A protein surface that mixes opposite charges with small nonpolar groups poses a problem of fit: a partner must cover the nonpolar parts without stranding a charge away from water. Fructose-2,6-bisphosphatase from Alphaproteobacteria presents such a site, a helix bearing glutamates, arginine, histidine and alanines, flanked by loops. The binder is an antibody Fv. All structures and binding effects described here are computed, and none has been measured.

Target sequence: MRLIYFSHPEVVIDPAVPVPDWSLTAPGRARLAPLVALGWPGDGVRIVASPERKAQETAAALGRPFVTDPETGEIDRSSTGYLPAAEHERQADLLFAHPQDSANGWERAVDAQARMVAALARHGAGGDLLFVGHGAVGTLLWCHVSGRPIARAEDQPRGGCVWMAEGDQGGWRPLHPWRPVEALD

Starting Fv: VH: QVQLVQSGAEVKKPGSSVKVSCKASGYTFTKDAISWVRQAPGQGLEYLGYINPKLDFTNYNEKFKGRVTITADKSTSTAYMELSSLRSEDTAVYYCARENNEDPDTGGIDVWGQGTMVTVSS VL: DVVMTQSPLSLPVTLGQPASISCRSSQSVVYWDGSTELNWFQQRPGQSPRRLIYKVSNRDSGVPDRFSGSGSGTDFTLKISRVEAEDVGVYYCMQDLRSPWTFGQGTKLEIK

The predicted pose of the binder on its target:
Amino acid sequence: MRLIYFSHPEVVIDPAVPVPDWSLTAPGRARLAPLVALGWPGDGVRIVASPERKAQETAAALGRPFVTDPETGEIDRSSTGYLPAAEHERQADLLFAHPQDSANGWERAVDAQARMVAALARHGAGGDLLFVGHGAVGTLLWCHVSGRPIARAEDQPRGGCVWMAEGDQGGWRPLHPWRPVEALD
Amino acid sequence: QVQLVQSGAEVKKPGSSVKVSCKASGYTFTKDAISWVRQAPGQGLEYLGYINPKLDFTNYNEKFKGRVTITADKSTSTAYMELSSLRSEDTAVYYCARENNEDPDTGGIDVWGQGTMVTVSS
Amino acid sequence: DVVMTQSPLSLPVTLGQPASISCRSSQSVVYWDGSTELNWFQQRPGQSPRRLIYKVSNRDSGVPDRFSGSGSGTDFTLKISRVEAEDVGVYYCMQDLRSPWTFGQGTKLEIK
Repeated sequence: MRLIYFSHPEVVIDPAVPVPDWSLTAPGRARLAPLVALGWPGDGVRIVASPERKAQETAAALGRPFVTDPETGEIDRSSTGYLPAAEHERQADLLFAHPQDSANGWERAVDAQARMVAALARHGAGGDLLFVGHGAVGTLLWCHVSGRPIARAEDQPRGGCVWMAEGDQGGWRPLHPWRPVEALD
Repeated sequence: QVQLVQSGAEVKKPGSSVKVSCKASGYTFTKDAISWVRQAPGQGLEYLGYINPKLDFTNYNEKFKGRVTITADKSTSTAYMELSSLRSEDTAVYYCARENNEDPDTGGIDVWGQGTMVTVSS
Repeated sequence: DVVMTQSPLSLPVTLGQPASISCRSSQSVVYWDGSTELNWFQQRPGQSPRRLIYKVSNRDSGVPDRFSGSGSGTDFTLKISRVEAEDVGVYYCMQDLRSPWTFGQGTKLEIK
């Protein structure tokens, strides 16, 4: 079966709004239009979306039925909430560099990876699968399916990227790492 | 109105430590971060690290890990940078700078201190 | 580390003429809201640095409109439409997204 992971595009940052409630920017939404025009990800692909607003908006924009899995949300960072860009990036570096530690109360990378692997097990027996979610947890699942150590070097270059693998619970074969949606065939 | 005033010039021997202060005024100290940058004579700018006083956490350039310590005293609105095991290559002007964290549109380093010359010579 | 590469490193300019400084980053500095975390600083002789431009093209408060920034991807430009005597100094590009924050080598602007 094919396993596809799609991270949400760019979001409106609003310090007055909880992070899970941030919406896609207008430019971010516009990046989805070519995928919709092509009927991506194709007929018969099951779609599982993160409960966060930006992922729900991304999945809804594809125009196909999807289900929500509450365990596929981004790293729980409610301990800090909003962080400025540089501080967020510094925290993300700590998350990936020390996967067994909680830095400033953020969910540990190993715990987030475990819940994403469990989500894959719950959904992975029913044919081709697309997860719609986030950069950090998407990268953690990528590290698992590709057999690579958790590292920031595996992180997406920007929002709105896709990675793919094929296989089943007996073994996954990576097809390609993160690529921007604009680079898909 | 936003102002960062640094402590005076220092002359130090190799192997010793220096602690530079940076007193902030004109804004709420805990709402923004303080970064430290140095400039060796005739050279460019080099980032050392920062402190976020609200969250009480720091980040350091790996080049200086183990030698640099950045702290803040909220009661006096003052940040400190201490560099240990000084070498002649550490001779530089040391700047503190405010990292504006309040507005995501205009954030980043927007105000600099006057600089503190640290000379390391035997 | 993200390497910031400036060109030229020395820029003699006749008063009243335009000046252009380029900066290239070794990797992307785009944040998840789509903004690019690329800044320009000016350091006049004997003074602290001063921010001119943030997020590629936004002039900081009090910066004259003869300064403009542009660019996309990893290639960025600072322009001065008409150089004045007070513009003498060193200009640095800087990225403030990826740790450690890094500066370009500097471009020394002087009046010839």

Binder residues are marked HC (heavy chain) or LC (light chain), and target residues are unmarked. Numbering is sequential along each chain and follows no antibody scheme. Each mutant is made from, and compared with, the best design so far, called the reference.

## Mutant 1: LC W32D

With LC W32D, predicted affinity increases greatly, and the mutant becomes the reference. The tryptophan, in CDR-L1, lies against H8, V11, W22 and R77. Aspartate gives up this packing but keeps the backbone-to-backbone hydrogen bond with V11. Elsewhere, HC E99 is no longer close to the like charge of E87. The position may suit an acidic side chain better than a bulky ring, although no new contact explains the gain.

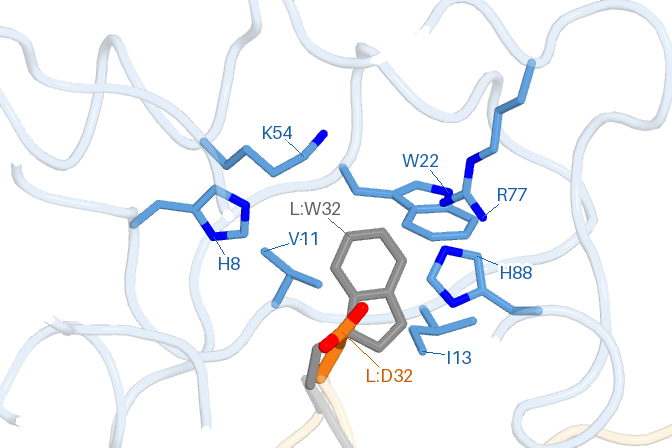
LC W32D, with the old side chain in gray, the new in orange, and target residues including H8, V11, W22 and R77 in blue. Here and below, any dashes link polar atoms that lie close in one sampled model; the discussion ignores those that don't recur across predictions.

## Mutant 2: HC F57V, LC E37Y

The pair HC F57V and LC E37Y is computed to be favorable and is carried forward. In CDR-H2, valine loses the phenylalanine's contact with E87 and only grazes N104. In CDR-L1, tyrosine rests against A85, which the glutamate scarcely reaches. Covering that alanine may outweigh the lost packing, but the two effects are not separated.

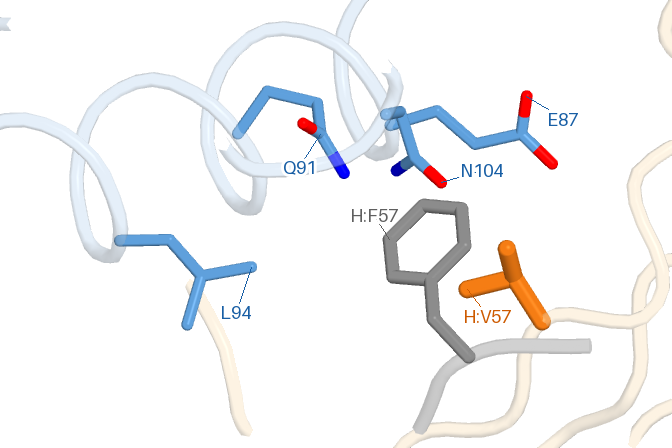
HC F57V near target E87, Q91, L94 and N104.

## Mutant 3: LC Y31F, LC D96K

Together, LC Y31F and LC D96K are predicted to destabilize the complex severely. In the reference, LC Y31 contacts I13, A85, H88 and E89 and hydrogen-bonds to H88, while LC D96 in CDR-L3 brushes A86. The mutant cannot be placed reliably on the target. The missing hydroxyl, the charge reversal or both could be responsible.

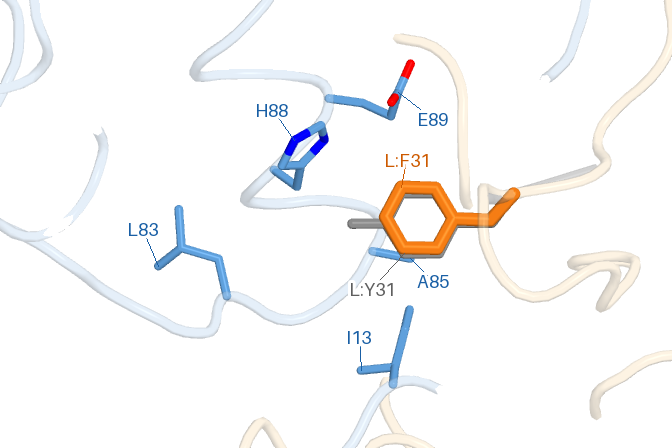
LC Y31F among target I13, A85, H88 and E89.

## Mutant 4: HC E99R, LC R98F

Combining HC E99R with LC R98F is computed to be strongly unfavorable. No dependable binding geometry emerges. In the reference, LC R98 forms a salt bridge with E89, despite lying near the like charge of R152, and phenylalanine cannot replace that bridge. HC E99 in CDR-H3 lightly touches A86 and R90, so an arginine there may be repelled by R90.

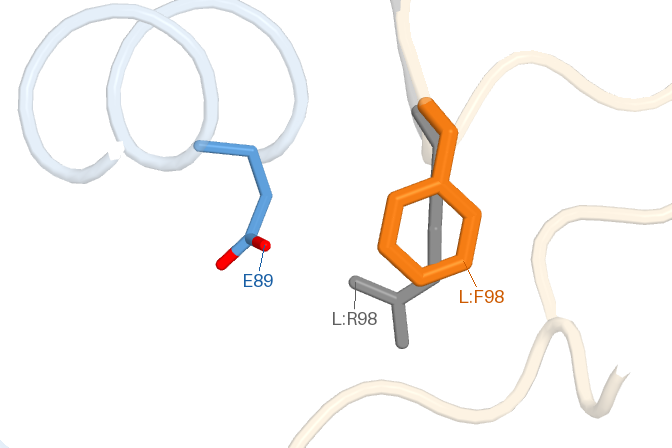
LC R98F beside target E89, with the mutant laid onto the reference pose.

## Mutant 5: HC P104Y, LC D33Y

When HC P104Y accompanies LC D33Y, predicted affinity decreases sharply. The original residues meet the same target loop, the proline at P15 and the aspartate at I13. Two large rings may crowd it, and removing proline may loosen CDR-H3, but the mutant's placement is too uncertain to tell.

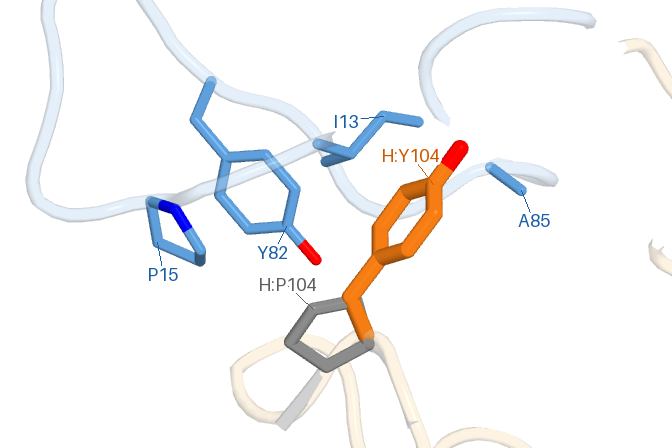
HC P104Y superimposed on the reference pose, near target I13, P15 and Y82.

## Mutant 6: HC N52Q, LC L97I

The substitutions HC N52Q and LC L97I are predicted to destabilize the complex greatly. Glutamine, one methylene longer, still touches E87 but loses the asparagine's hydrogen bond to it. Isoleucine keeps the contacts with A85 and E89, while HC P104 leaves P15. New hydrogen bonds, from LC R98 to the P157 backbone and from LC S99 to D93, apparently do not compensate.

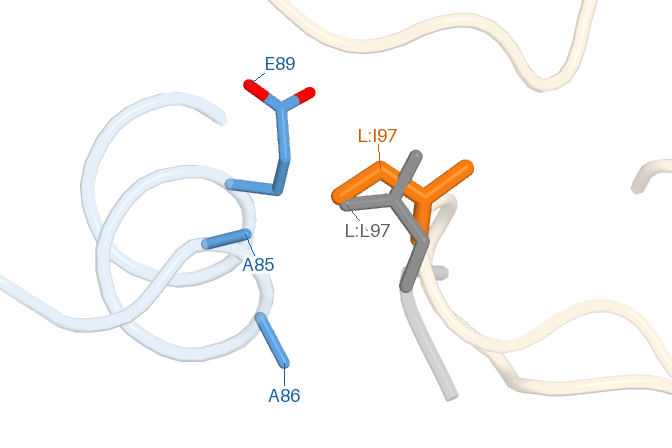
LC L97I beside target A85, A86 and E89.

## Mutant 7: LC D32E

LC D32E leaves predicted affinity essentially unchanged, so aspartate stays. Glutamate retains the V11 backbone hydrogen bond and avoids the aspartate's close approach to E89, suggesting that this repulsion costs little.

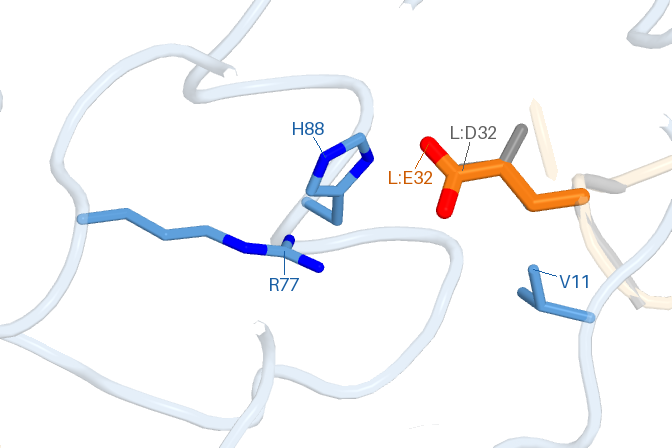
LC D32E with target V11, R77 and H88.

## Mutant 8: HC N59W, HC N101K

With HC N59W and HC N101K, predicted affinity decreases. Tryptophan still meets R90 and lysine still meets P84, as the asparagines do. LC S99 gains a hydrogen bond to R90, while HC Y50 loses its packing against E87. The larger side chains may disturb their neighbors, but the contacts offer no clear cause.

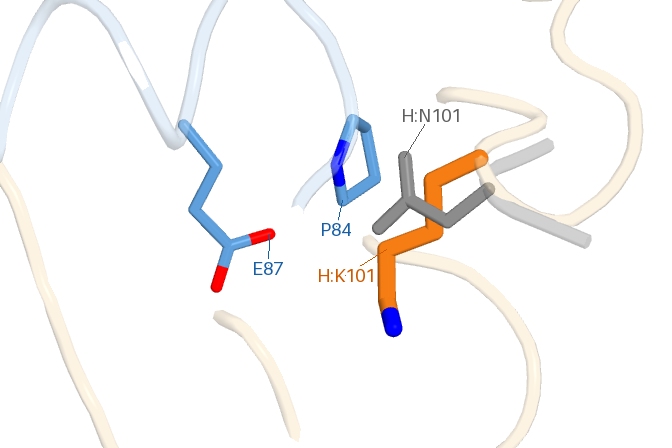
HC N101K near target P84 and E87.

## Mutant 9: HC N52V, HC V57L

In CDR-H2, HC N52V plus HC V57L is computed to be highly unfavorable. Valine at HC 52 loses both the hydrogen bond and the packing with E87. Leucine now reaches that glutamate but offers its carboxylate no polar partner. As in mutant 6, the lost hydrogen bond is a plausible cause, though it is not tested alone.

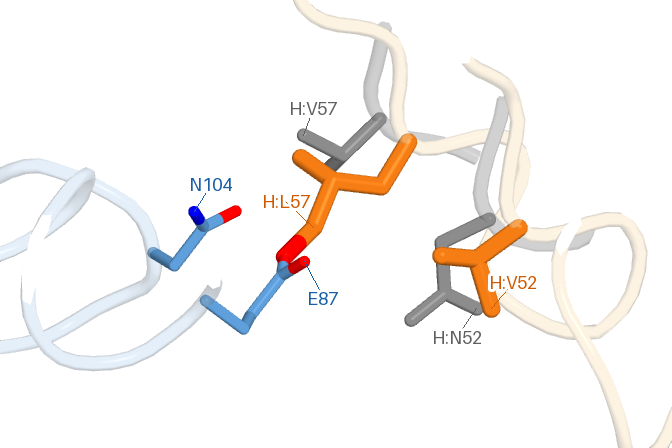
HC V57L and HC N52V with target E87 and N104.

## Mutant 10: LC D33E, LC S99Y

Pairing LC D33E with LC S99Y is predicted to destabilize the complex markedly. In the reference, the aspartate sits against I13 and the serine makes no persistent target contact. Both replacements need more room and may not fit, but without a trustworthy model of the bound mutant this remains conjecture.

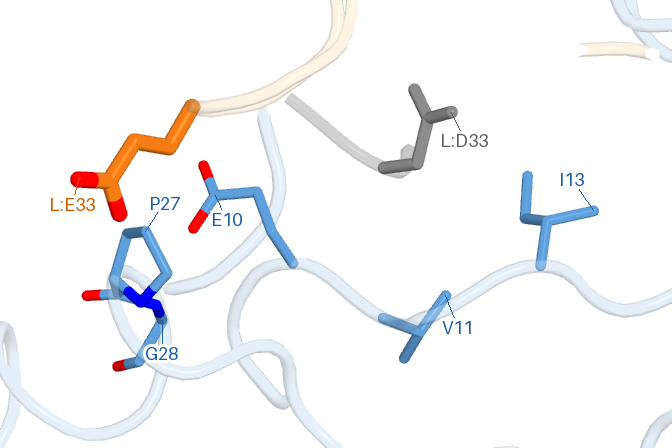
LC D33E laid onto the reference pose, near target E10, V11 and I13.

## Mutant 11: HC Y50A, HC L55V

HC Y50A with HC L55V is computed to be roughly neutral and is not retained. Alanine gives up the tyrosine's packing against E87 and R90, and valine loses the leucine's faint contacts with L83 and E87. These contacts seem to contribute little on balance: touching the target need not mean holding it.

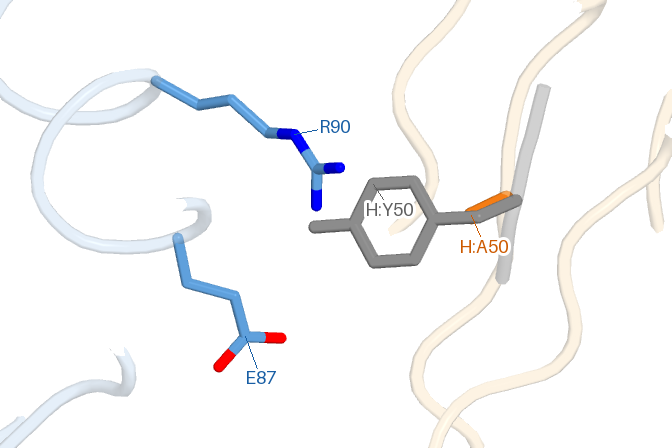
HC Y50A beside target E87 and R90.

## Mutant 12: HC V57F, LC W101Y

With HC V57F and LC W101Y, predicted affinity increases, and both enter the reference. The restored phenylalanine lies against L83 and N104. In CDR-L3, tyrosine keeps the tryptophan's contact with A86 but not with R90. That arginine also loses its hydrogen bond to HC Y47 and its packing with HC Y50, and gains a hydrogen bond to the HC T58 backbone. Fuller packing, the rearrangement around R90 or both may account for the gain.

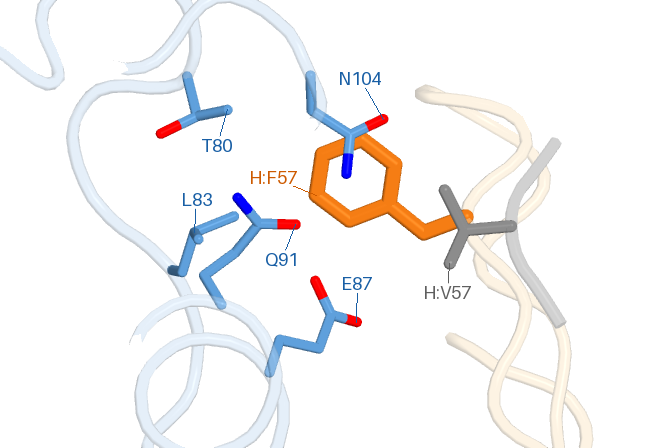
HC V57F among target L83, E87, Q91 and N104.

## Mutant 13: LC D32E

In this reference, LC D32E makes no appreciable difference to predicted affinity, and aspartate is kept. Both acids bond to the V11 backbone, and here both lie near E89. A main-chain interaction is plausibly indifferent to the extra methylene.

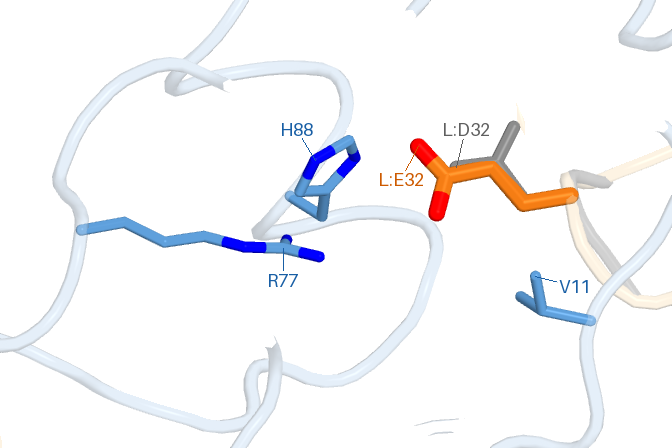
LC D32E near target V11, R77 and H88.

## Mutant 14: LC R98E, LC Y101P

On introducing LC R98E and LC Y101P, predicted affinity decreases steeply. The charge reversal removes the repulsion with R152 but turns the E89 salt bridge into an encounter between two acids. Proline loses A86, only skims R90 and may distort CDR-L3. The hydrogen bonds of HC T58 with R90 and LC Y31 with H88 also disappear. HC Y50 regains R90 and LC D32 is no longer near E89, evidently without offsetting the losses.

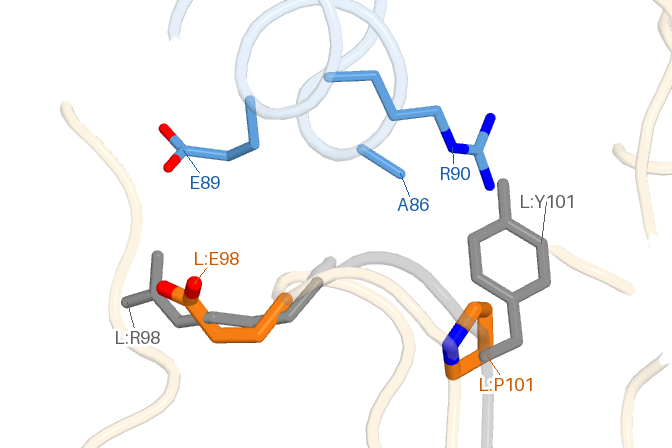
LC R98E and LC Y101P with target A86, E89 and R90.

## Mutant 15: HC L55Q

The single substitution HC L55Q is computed to be about neutral, so the reference stands. Leucine makes only glancing contact with L83, and glutamine has no lasting partner on the target. As mutant 11 also suggests, this position appears peripheral.

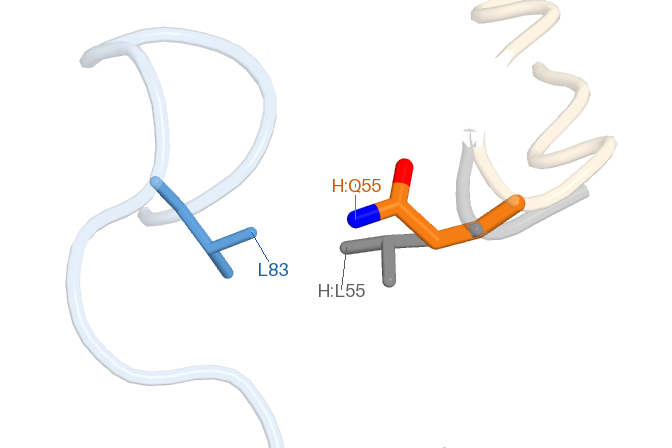
HC L55Q beside target L83.

## Mutant 16: HC N101Q, LC Y31I

HC N101Q together with LC Y31I is predicted to destabilize the complex strongly. No reliable bound arrangement is found. Isoleucine lacks both the ring that spans I13, A85, H88 and E89 and the hydroxyl available to H88, while glutamine may alter the contact with P84. The parallel with mutant 3 implicates LC Y31 without isolating it.

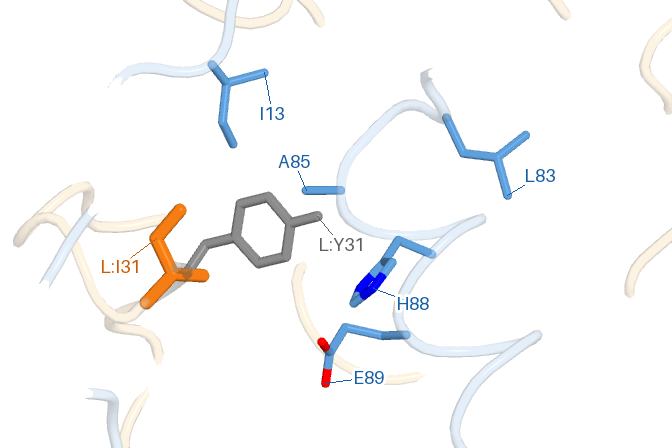
LC Y31I superimposed on the reference pose, among target I13, A85, H88 and E89.

## What the site asks of a binder

The best design overall is mutant 12, with a confidently modelled interface and a predicted affinity far above that of the start. It carries LC W32D, LC E37Y and LC W101Y, with HC 57 back to its original phenylalanine.

Final Fv: VH: QVQLVQSGAEVKKPGSSVKVSCKASGYTFTKDAISWVRQAPGQGLEYLGYINPKLDFTNYNEKFKGRVTITADKSTSTAYMELSSLRSEDTAVYYCARENNEDPDTGGIDVWGQGTMVTVSS VL: DVVMTQSPLSLPVTLGQPASISCRSSQSVVYDDGSTYLNWFQQRPGQSPRRLIYKVSNRDSGVPDRFSGSGSGTDFTLKISRVEAEDVGVYYCMQDLRSPYTFGQGTKLEIK

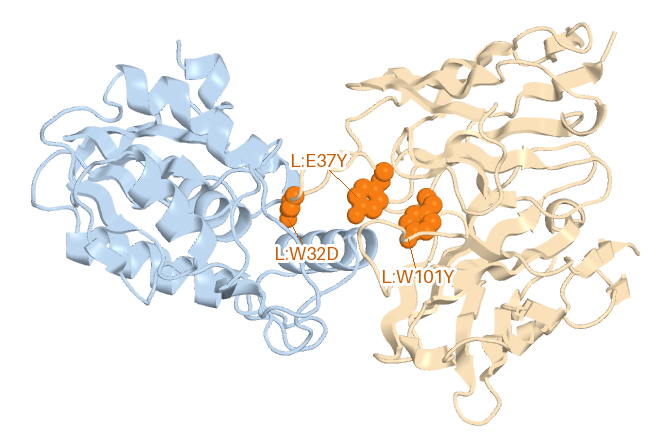
The final complex, with the target in pale blue, the binder in pale orange and side chains that differ from the start as orange spheres.

The predictions favor a binder that gives the helix well-placed polar partners: asparagine at HC 52 for E87, tyrosine at LC 31 for H88, arginine at LC 98 for E89, and the HC T58 backbone for R90. Around them, LC Y37, LC L97 and LC Y101 cover A85 and A86, HC F57 meets L83 and N104, and HC P104 and LC D33 lie along the loop containing I13. These preferences are inferred from contacts and paired substitutions, so individual contributions remain uncertain.

The clearest single preference is at LC 32, where aspartate is strongly favored over tryptophan and glutamate serves about as well. HC 50 and HC 55 appear tolerant. The predictions argue against removing the helix's polar partners, setting an acid opposite E89 at LC 98, or enlarging the side chains that face I13 and P15. Even conservative substitutions call for caution where a hydrogen bond depends on the reach of a side chain.